Target, a BolA family transcriptional regulator from the DPANN group: MKFTDQIKQKIELALPGAEVNVLDQSSEHQEHNPVGAHIEVQITYSGFAKKSLLEQHQMIYKILQEEMKEQIHALKIKSKIE
Starting design, an antibody Fv with a heavy chain (HC) and a light chain (LC): VH: QVQLVQSGAEVKKPGESVKVSCKASGYTFALYFMHWVRQAPGQGLEWMGWIMPGFGRTQYNEKFKGRVTITADKSTSTAYMELSSLRSEDTAVYYCAREEEGLAYWGQGTTVTVSS VL: DIQMTQSPSSLSASVGDRVTITCKASQNISDFLAWYQQKPGKAPKLLISSASSLQSGVPSRFSGSGSGTDFTLTISSLQPEDFATYFCQQGFSTTLTFGQGTKVEIK

This is the structural model for those sequences.
């Protein structure tokens, strides 16, 4: 299972009903990337209602806290309610 | 209990740099946004930027882009804000503040005085 | 950028008065609005989050209302310890913006 598929599945399990797309943007740096992947998470989730944009992003960081240690070098989040 | 303890007051000359520290305790440092906010004498609050310490990801107020650098050391649970090319207008109290449904936790503030 | 405009910039009032401070956003920010109290020489203190949610330990004479672009902080019966400057702050975007502040002086 690709790392992006693992991330997608983890977010989907934590946020039932979320529409999640995970992009690996680090492919051009494969041999020279010193640590971790450049990941973008695109997520649409009705459970973000009443949450600020930073709060929405923090929810994703909490879900991925283990991956943040070494596997993810940079994480960009694009979140929407609808 | 969440605590944010900042480094002491600084006196600087124009053109120099200052680096203010903010040591955090009582929570998981890597998982919460840390903001920097300053206040010039008699003036309002001015947001400078934030860091997500888990990745070192930052966002800055465009006013300070190119002069401000926010970093974090996860091993010491300490955030840093460095402001370069100081001017007299940078004389202010500098605060760190942790995000959680607003800026609920603030450091005590660090006075930076820039005088010729 | 989301601009936050407070009104008035300052006011004088007597103990017991009802005080109203307004904050207007340059675009719809839903209810992502916080209010802070700051006394001289101290860090700001969060009073209200999400436009109307009172923080623990904040006296019930403080209330917040509004959504969209127009927000209000109300102190129902002003007390001597409410002499302070009050700031609104939008938390809608990933950047933060404060209002310019409202200084409340006790007559």
């Amino acid at each position: 299972m690709k790392f992006t598929d693992q991330i997608k599945q983890k977010i989907e399990l934590a946020l039932p009903g979320a529409e999640v797309n995970v992009l690996d943007q680090s492919s051009e740096h494969q041999e020279h990337n010193p640590v971790g992947a450049h990941i973008e998470v695109q997520i649409t989730y009705s459970g973000f209602a009443k949450k600020s944009l930073l709060e929405q992003h923090q929810m994703i960081y909490k879900i991925l806290q283990e991956e943040m240690k070494e596997q993810i070098h940079a994480l960009k989040i694009k979140s929407k309610i609808e | 209990q969440v605590q944010l303890v900042q480094s002491g007051a600084e006196v600087k000359k124009p053109g120099e740099s200052v680096k203010v520290s903010c040591k955090a305790s009582g929570y998981t440092f890597a998982l919460y946004f840390m903001h920097w906010v300053r206040q010039a004498p008699g003036q309002g609050l001015e947001w400078m930027g934030w860091i997500m310490p888990g990745f070192g990801r930052t966002q800055y107020n465009e006013k300070f882009k190119g002069r401000v650098t926010i970093t974090a050391d996860k091993s010491t649970s300490t955030a840093y804000m460095e402001l370069s090319s100081l001017r007299s207008e940078d004389t202010a109290v500098y605060y760190c503040a942790r995000e959680e449904e607003g800026l609920a936790y603030w450091g005590q503030g660090t006075t930076v005085t820039v005088s010729s | 950028d989301i601009q936050m405009t407070q009104s008035p910039s300052s006011l004088s009032a007597s103990v017991g008065d009802r005080v109203t401070i307004t904050c207007k956003a340059s675009q719809n920010i839903s209810d992502f609005l916080a209010w802070y109290q700051q006394k001289p020489g101290k860090a700001p203190k969060l009073l209200i989050s999400s436009a109307s949610s009172l923080q623990s330990g904040v006296p019930s004479r403080f209330s917040g209302s509004g959504s969209g672009t127009d927000f209000t902080l109300t102190i129902s019966s002003l007390q001597p310890e409410d002499f302070a400057t009050y700031f609104c702050q939008q938390g809608f975007s990933t950047t933060l913006t404060f209002g310019q502040g409202t200084k409340v002086e006790i007559k």

Every structure and every binding outcome below is computed from modelled complexes of target and binder; nothing here has been measured. Residues are numbered sequentially along each chain.

The site centres on a target helix running from Leu53 to Lys69, with the loop Lys50-Lys51-Ser52 at one end and Ile72 and Leu75 near the other. It mixes greasy side chains (Leu54, Tyr61, Met68) with polar ones (Gln58, Gln65) and several lysines. In the starting model, HC lies along the helix: Leu31, Tyr32 and Phe33 of CDR-H1 meet its middle, Trp50 of CDR-H2 touches Leu54, and Met52 and Phe55 reach Tyr61. Glu101 of CDR-H3 sits near the target's Glu55. LC covers the loop end, with Phe32 against Lys50, Lys51 and Ser52, and Thr94 against Leu53 and Leu54.

### Variant 1: HC Leu31Asn

The mutation Leu31Asn, in CDR-H1, is expected to give a weaker binder, so the starting design remains the running best. Leu31 lies against the target's Gln65, while its backbone hydrogen-bonds to Gln58. Asn31 has no reliable placement in the model, so its contacts cannot be read. A likely factor is the loss of greasy surface when a polar side chain replaces leucine.

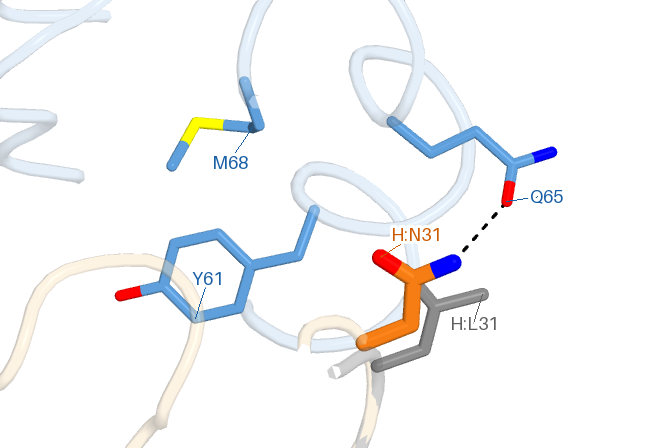
Close-up of HC Leu31Asn, with the old side chain in gray, the new one in orange and target residues Tyr61, Gln65 and Met68 in blue. The close-ups each come from a single predicted structure, whose polar contacts are dashed; the description keeps to bonds found in a majority of the models.

### Variant 2: HC Phe33Ile with LC Phe32Tyr

With Phe33Ile in CDR-H1 and Phe32Tyr in CDR-L1, predicted affinity falls, and neither mutation is kept. HC Phe33 touches the target's Leu54, Gln58 and Tyr61; LC Phe32 covers Lys50, Lys51 and Ser52. Neither replacement is placed dependably. Isoleucine lacks an aromatic ring and tyrosine adds a polar hydroxyl, but the pair cannot show which change matters.

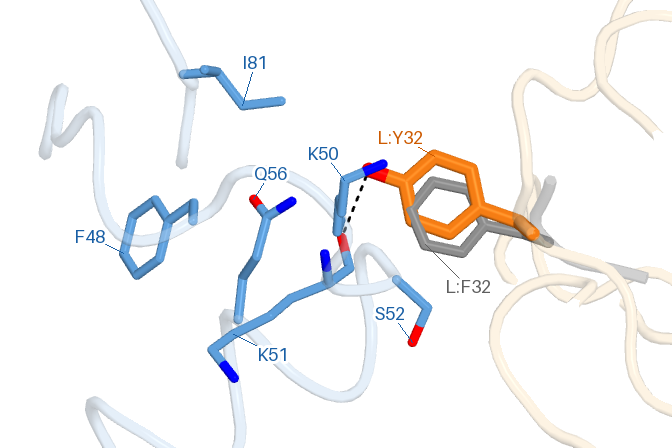
Close-up of LC Phe32Tyr, with target residues including Lys50, Lys51 and Ser52.

### Variant 3: HC Arg57Met with LC Thr94Asn

Arg57Met in CDR-H2 and Thr94Asn in CDR-L3, tried together, are expected to reduce affinity; the running best is still the starting design. Arg57 only grazes the target's Tyr61 and Leu75, whereas Thr94 sits against Leu53 and Leu54. The model gives no trustworthy position for either new side chain. Asparagine is more polar than threonine, which may suit the two leucines less well, though the methionine could equally be responsible.

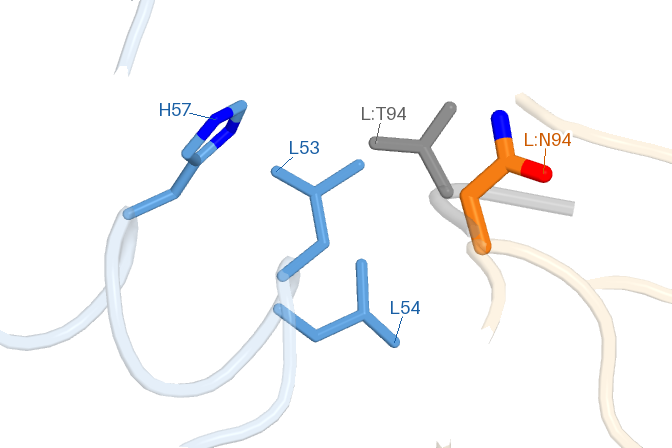
Close-up of LC Thr94Asn, with target residues Leu53, Leu54 and His57.

### Variant 4: HC Leu31Asn with HC Met52Phe

Leu31Asn returns, now beside Met52Phe in CDR-H2, and this variant is expected to be a stronger binder. Both mutations carry forward. Asn31 now rests on the target's Lys62 and hydrogen-bonds to Gln65. Met52 touches only Tyr61; Phe52 touches Tyr61 and Gln65. HC Phe33 also gains a backbone hydrogen bond to Gln58. Since Leu31Asn alone is predicted to weaken binding, the gain seems to need Phe52, whose aromatic ring suits Tyr61, but whether Asn31 contributes is open.

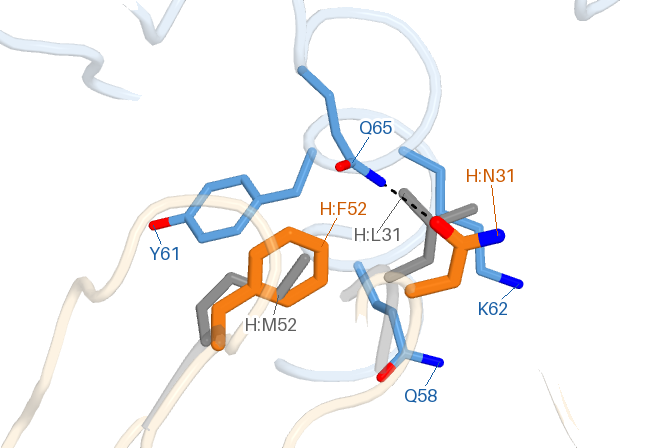
Close-up of HC Leu31Asn and Met52Phe, the old binder laid onto the new pose, with target residues Gln58, Tyr61, Lys62 and Gln65.

### Variant 5: HC Tyr32Ser

For Tyr32Ser in CDR-H1, the prediction is a weaker binder, and Tyr32 stays in the running best. Its side chain lies against the target's Gln58. Ser32 hardly reaches that glutamine. The simplest reading is size: serine is too small to replace the surface that tyrosine covers.

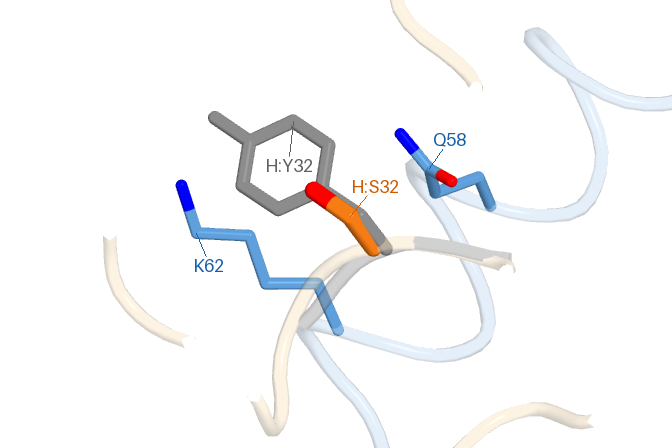
Close-up of HC Tyr32Ser, with target residues Gln58 and Lys62.

### Variant 6: LC Gly91Met

Gly91Met, in CDR-L3, is expected to enhance affinity and joins the running best. Gly91 has no side chain to offer and meets the target through a backbone-to-backbone hydrogen bond with Leu53. Met91 keeps that bond and adds contact with Ser52. Nearby, HC Glu99 now touches Glu55 and HC Glu101 touches Lys50, while LC loses some contact with Lys50 and Lys51. The added side-chain surface is a plausible source of the gain.

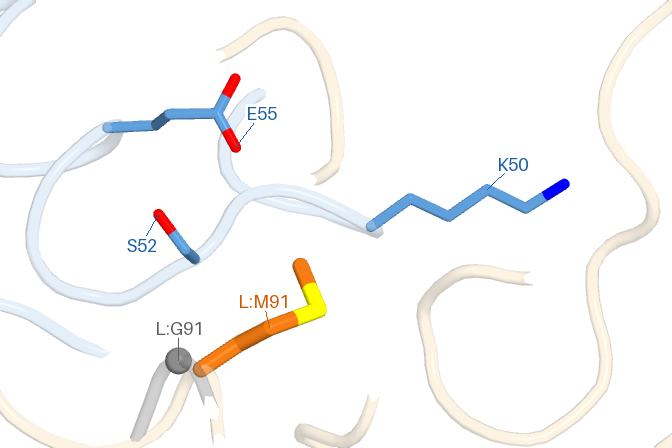
Close-up of LC Gly91Met, with target residues Lys50, Ser52 and Glu55.

### Variant 7: HC Trp50Leu with HC Glu101Gln

Combining Trp50Leu in CDR-H2 with Glu101Gln in CDR-H3, the variant shows a large fall in predicted affinity, so neither is kept. Leu50 still touches the target's Leu54, as Trp50 does. Gln101 keeps the backbone hydrogen bond to Glu55 but loses contact with Lys50, and HC Phe52 loses Gln65. Leucine offers less surface than tryptophan and glutamine lacks glutamate's negative charge; either change could contribute.

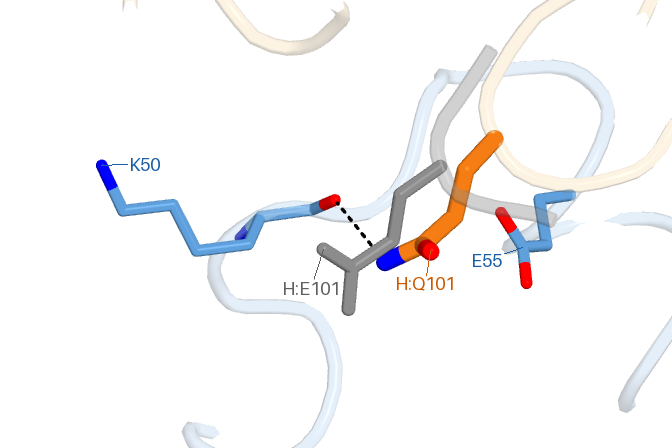
Close-up of HC Glu101Gln, with target residues Lys50 and Glu55.

### Variant 8: HC Glu101Asn

Taken alone, Glu101Asn in CDR-H3 is expected to be a weaker binder, and Glu101 remains. Glu101 lies against the target's Lys50 and hydrogen-bonds through its backbone to Glu55. Asn101 keeps the latter, and its side chain gains hydrogen bonds to the backbone of Lys50 and Ser52. The contacts therefore look richer and do not explain the drop. One possibility is the lost negative charge, which suits a lysine-rich loop.

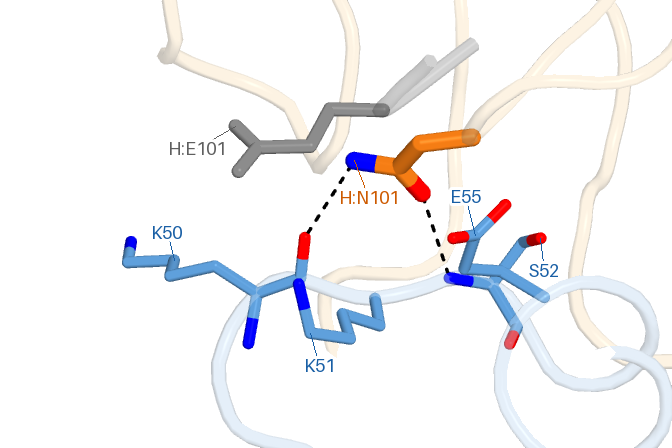
Close-up of HC Glu101Asn, with target residues Lys50, Lys51, Ser52 and Glu55.

### Variant 9: LC Met91Tyr

At the recently changed CDR-L3 position, Met91Tyr is expected to reduce affinity, leaving Met91 in place. Tyr91 still touches the target's Ser52 but loses the backbone-to-backbone hydrogen bond with Leu53. Further away, HC Glu99 loses its hydrogen bond to Ser52 and HC Tyr32 its contact with Gln58, although LC Phe32 gains both lysines. Tyrosine's bulk may not fit here as methionine does.

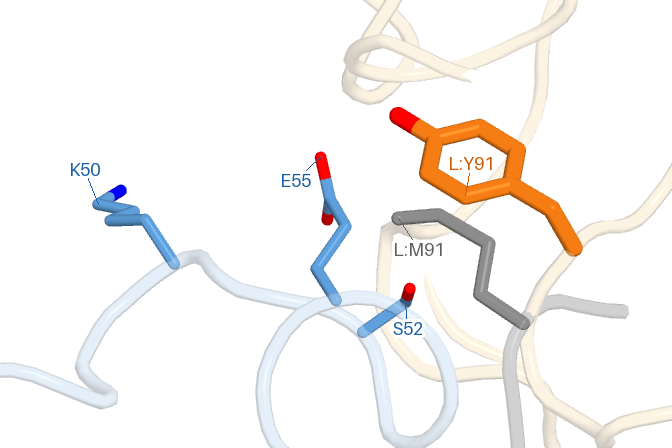
Close-up of LC Met91Tyr, with target residues Lys50, Ser52 and Glu55.

### Variant 10: LC Phe32Trp

Once Phe32Trp is introduced in CDR-L1, predicted affinity falls steeply, and the running best keeps Phe32. That phenylalanine sits on the target's Ser52. Trp32 remains aromatic, yet the model cannot place it with any assurance. Its larger size is the likeliest difficulty, since the aromatic character is retained.

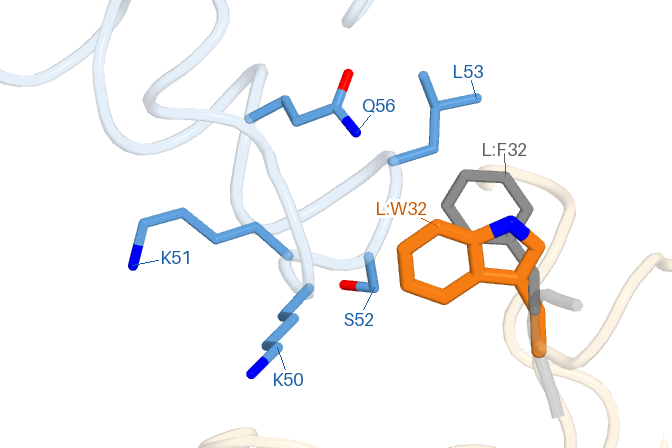
Close-up of LC Phe32Trp, with target residues including Lys50, Lys51, Ser52 and Leu53.

### Variant 11: HC Phe55Val

Phe55Val, in CDR-H2, is expected to be a stronger binder, and Val55 enters the running best. Phe55 touches the target's Tyr61, Gln65 and Met68; Val55 keeps Gln65 and Met68 but gives up Tyr61. Fewer contacts do not explain a gain. Perhaps the smaller greasy side chain simply fits more easily here.

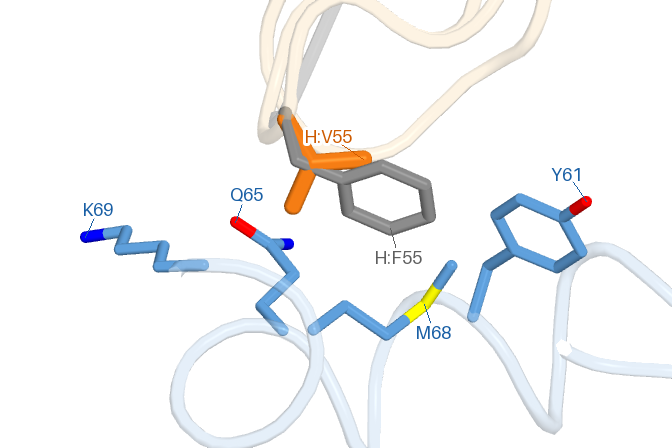
Close-up of HC Phe55Val, with target residues Tyr61, Gln65, Met68 and Lys69.

### Variant 12: HC Phe52Met with HC Glu100Asp

Phe52Met in CDR-H2 and Glu100Asp in CDR-H3 together are expected to be a much weaker binder, and both are dropped. Phe52 spans the target's Tyr61 and Gln65, while Met52 touches Tyr61 and Gln58. Asp100, like Glu100, lies near the negative Glu55. HC Glu99 also loses its contacts with Ser52 and Glu55. Losing the aromatic ring at 52 may matter, but the pair does not isolate it.

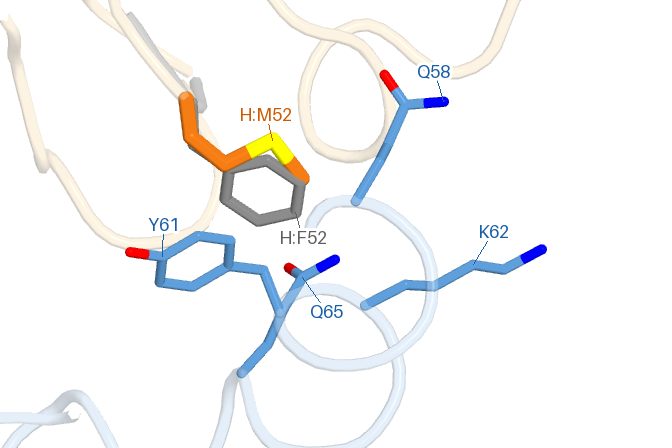
Close-up of HC Phe52Met, with target residues Gln58, Tyr61, Lys62 and Gln65.

### Variant 13: HC Glu101Lys with LC Phe32Leu

When Glu101Lys in CDR-H3 is paired with Phe32Leu in CDR-L1, predicted affinity falls, and the running best is unchanged. Lys101 keeps the backbone hydrogen bond to the target's Glu55 but loses contact with Lys50. Leu32 gives up Ser52 and only brushes Lys51. Placing a positive side chain near Lys50 is an evident charge problem, though the leucine may share the blame.

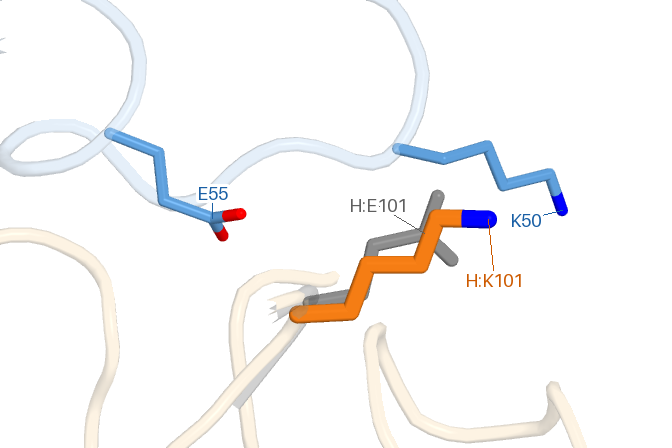
Close-up of HC Glu101Lys, with target residues Lys50 and Glu55.

### Variant 14: HC Phe52Thr

A single mutation in CDR-H2, Phe52Thr, is expected to reduce affinity greatly, so Phe52 stays. Thr52 still touches the target's Tyr61 but no longer reaches Gln65. Threonine is smaller and has no aromatic ring, which probably leaves this part of the helix poorly covered.

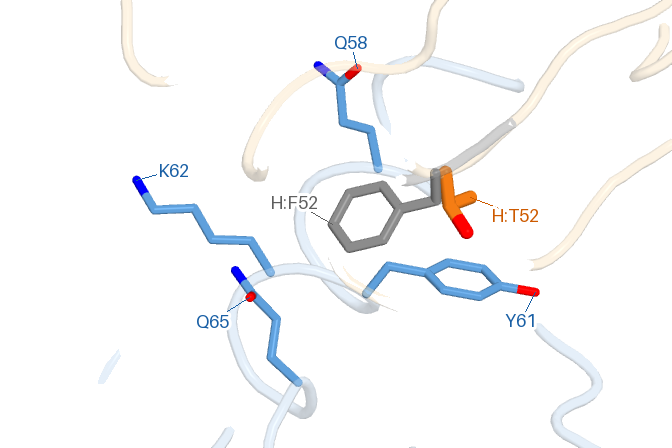
Close-up of HC Phe52Thr, with target residues Gln58, Tyr61, Lys62 and Gln65.

### Variant 15: HC Tyr32Asp with LC Met91Leu

Tyr32Asp in CDR-H1 and Met91Leu in CDR-L3 make a variant whose predicted affinity falls by a large margin; neither is adopted. Asp32 exchanges tyrosine's broad contact with the target's Gln58 for a hydrogen bond to it. Leu91 has only faint contact with Ser52 and Leu53, and the backbone bond to Leu53 is gone. Aspartate lacks tyrosine's aromatic surface, but the two effects cannot be separated.

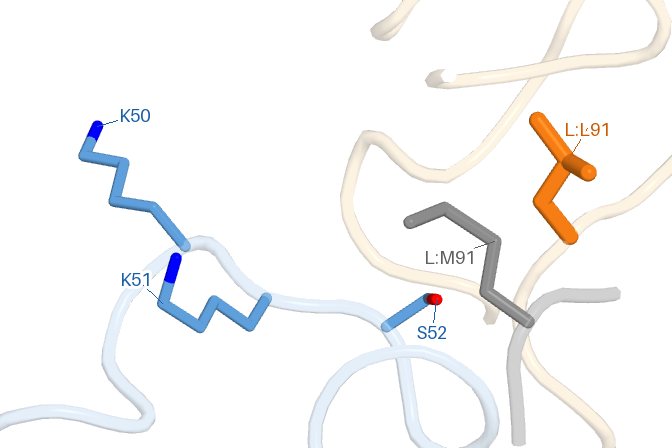
Close-up of LC Met91Leu, with target residues Lys50, Lys51 and Ser52.

### Variant 16: HC Phe33Thr with HC Arg57His

Phe33Thr in CDR-H1, combined with Arg57His in CDR-H2, is expected to give a far weaker binder, and both original residues remain. Phe33 touches the target's Leu54, Gln58 and Tyr61. Arg57 by now lies against Tyr61 and Met68, and its side chain hydrogen-bonds to the backbone of Ile72 and His73. Neither replacement has a dependable position. Both are smaller than what they replace, so lost reach is a reasonable suspicion at either site.

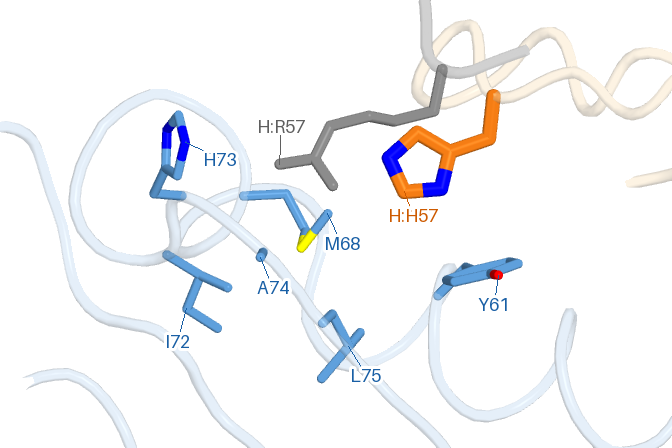
Close-up of HC Arg57His, with target residues including Tyr61, Met68, Ile72 and His73.

### Variant 17: HC Glu99Lys

Glu99Lys reverses a charge in CDR-H3, and predicted affinity falls sharply; Glu99 is retained. Glu99 hydrogen-bonds to the target's Ser52 but also sits close to Glu55, a like charge. Lysine might be thought to relieve that clash, yet its placement is unreliable. Repulsion from the nearby Lys50 and Lys51 is one possible reason.

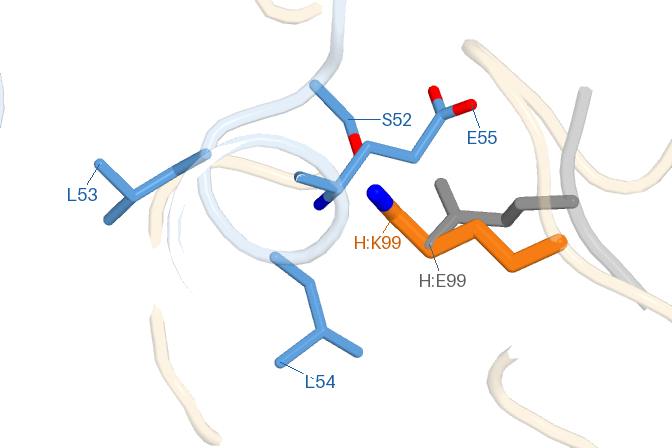
Close-up of HC Glu99Lys, the variant laid onto the earlier design's pose, with target residues Ser52, Leu53, Leu54 and Glu55.

### Variant 18: HC Phe33Asn

Phe33Asn, alone in CDR-H1, is expected to be a much weaker binder, and Phe33 stays. In the model the antibody settles on the target in a different pose, where Asn33 hydrogen-bonds to Ser52 instead of meeting Leu54, Gln58 and Tyr61. A small polar side chain cannot supply phenylalanine's greasy aromatic surface, which probably helps hold the original pose.

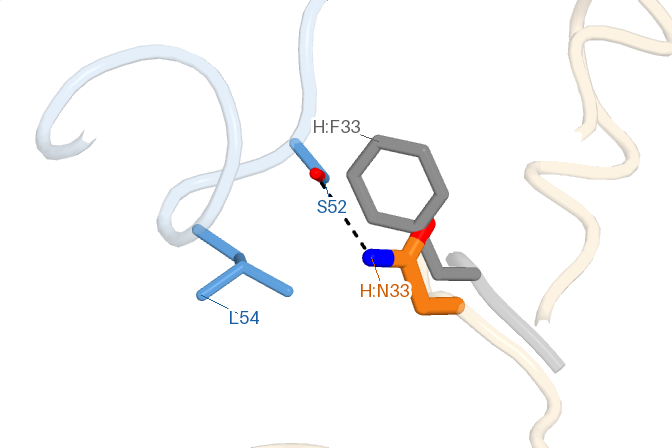
Close-up of HC Phe33Asn, the old binder laid onto the new pose, with target residues Ser52 and Leu54.

### The final design

The overall best is the variant 11 design, carrying Leu31Asn, Met52Phe and Phe55Val in HC and Gly91Met in LC. It is expected to be a much stronger binder than the starting design, and its modelled interface is confident.

Final design: VH: QVQLVQSGAEVKKPGESVKVSCKASGYTFANYFMHWVRQAPGQGLEWMGWIFPGVGRTQYNEKFKGRVTITADKSTSTAYMELSSLRSEDTAVYYCAREEEGLAYWGQGTTVTVSS VL: DIQMTQSPSSLSASVGDRVTITCKASQNISDFLAWYQQKPGKAPKLLISSASSLQSGVPSRFSGSGSGTDFTLTISSLQPEDFATYFCQQMFSTTLTFGQGTKVEIK

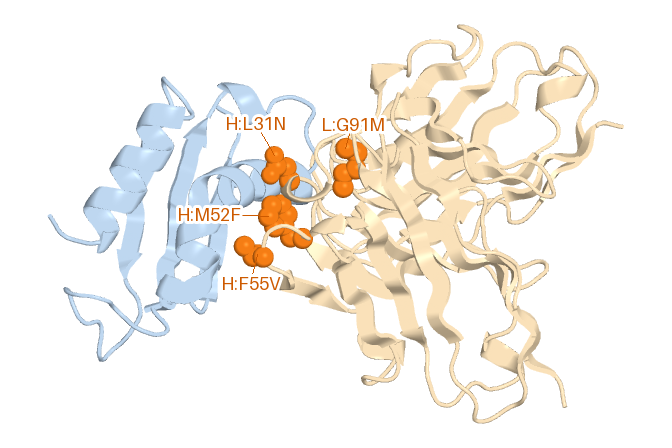
The whole final complex, target in pale blue and binder in pale orange, with the side chains that differ from the start shown as orange spheres.

### What this target wants from a binder

The predictions favor an aromatic core on HC against the middle of the target helix. Phe33 and Phe52 have the clearest support, since Phe33Asn and Phe52Thr each cause a large predicted loss alone. Tyr32 belongs with them: serine is too little there, and aspartate also fares badly, though only in a pair. Trp50 probably helps at Leu54, but its one replacement came with a second mutation.

Bigger is not always better. Position 55 of HC favors valine over phenylalanine, and LC position 32 favors phenylalanine over tryptophan. LC position 91 favors methionine, with glycine and tyrosine both predicted weaker; leucine is tested only in a pair. Asn31 in HC is favored only in company with Phe52.

Near the target's Lys50 and Lys51, the predictions favor keeping glutamates in CDR-H3. Glu99Lys is costly alone, and Glu101 is preferred to asparagine, with glutamine and lysine also losing in pairs. Arg57 in HC and Thr94 in LC look worth keeping, but they are never tested singly.

What to avoid, then, is small or polar side chains at the aromatic positions, positive charge in CDR-H3 facing the lysines, and oversized rings on LC. Counting contacts is not enough either: Glu101Asn gains hydrogen bonds and is predicted weaker, while Phe55Val loses a contact and is predicted stronger.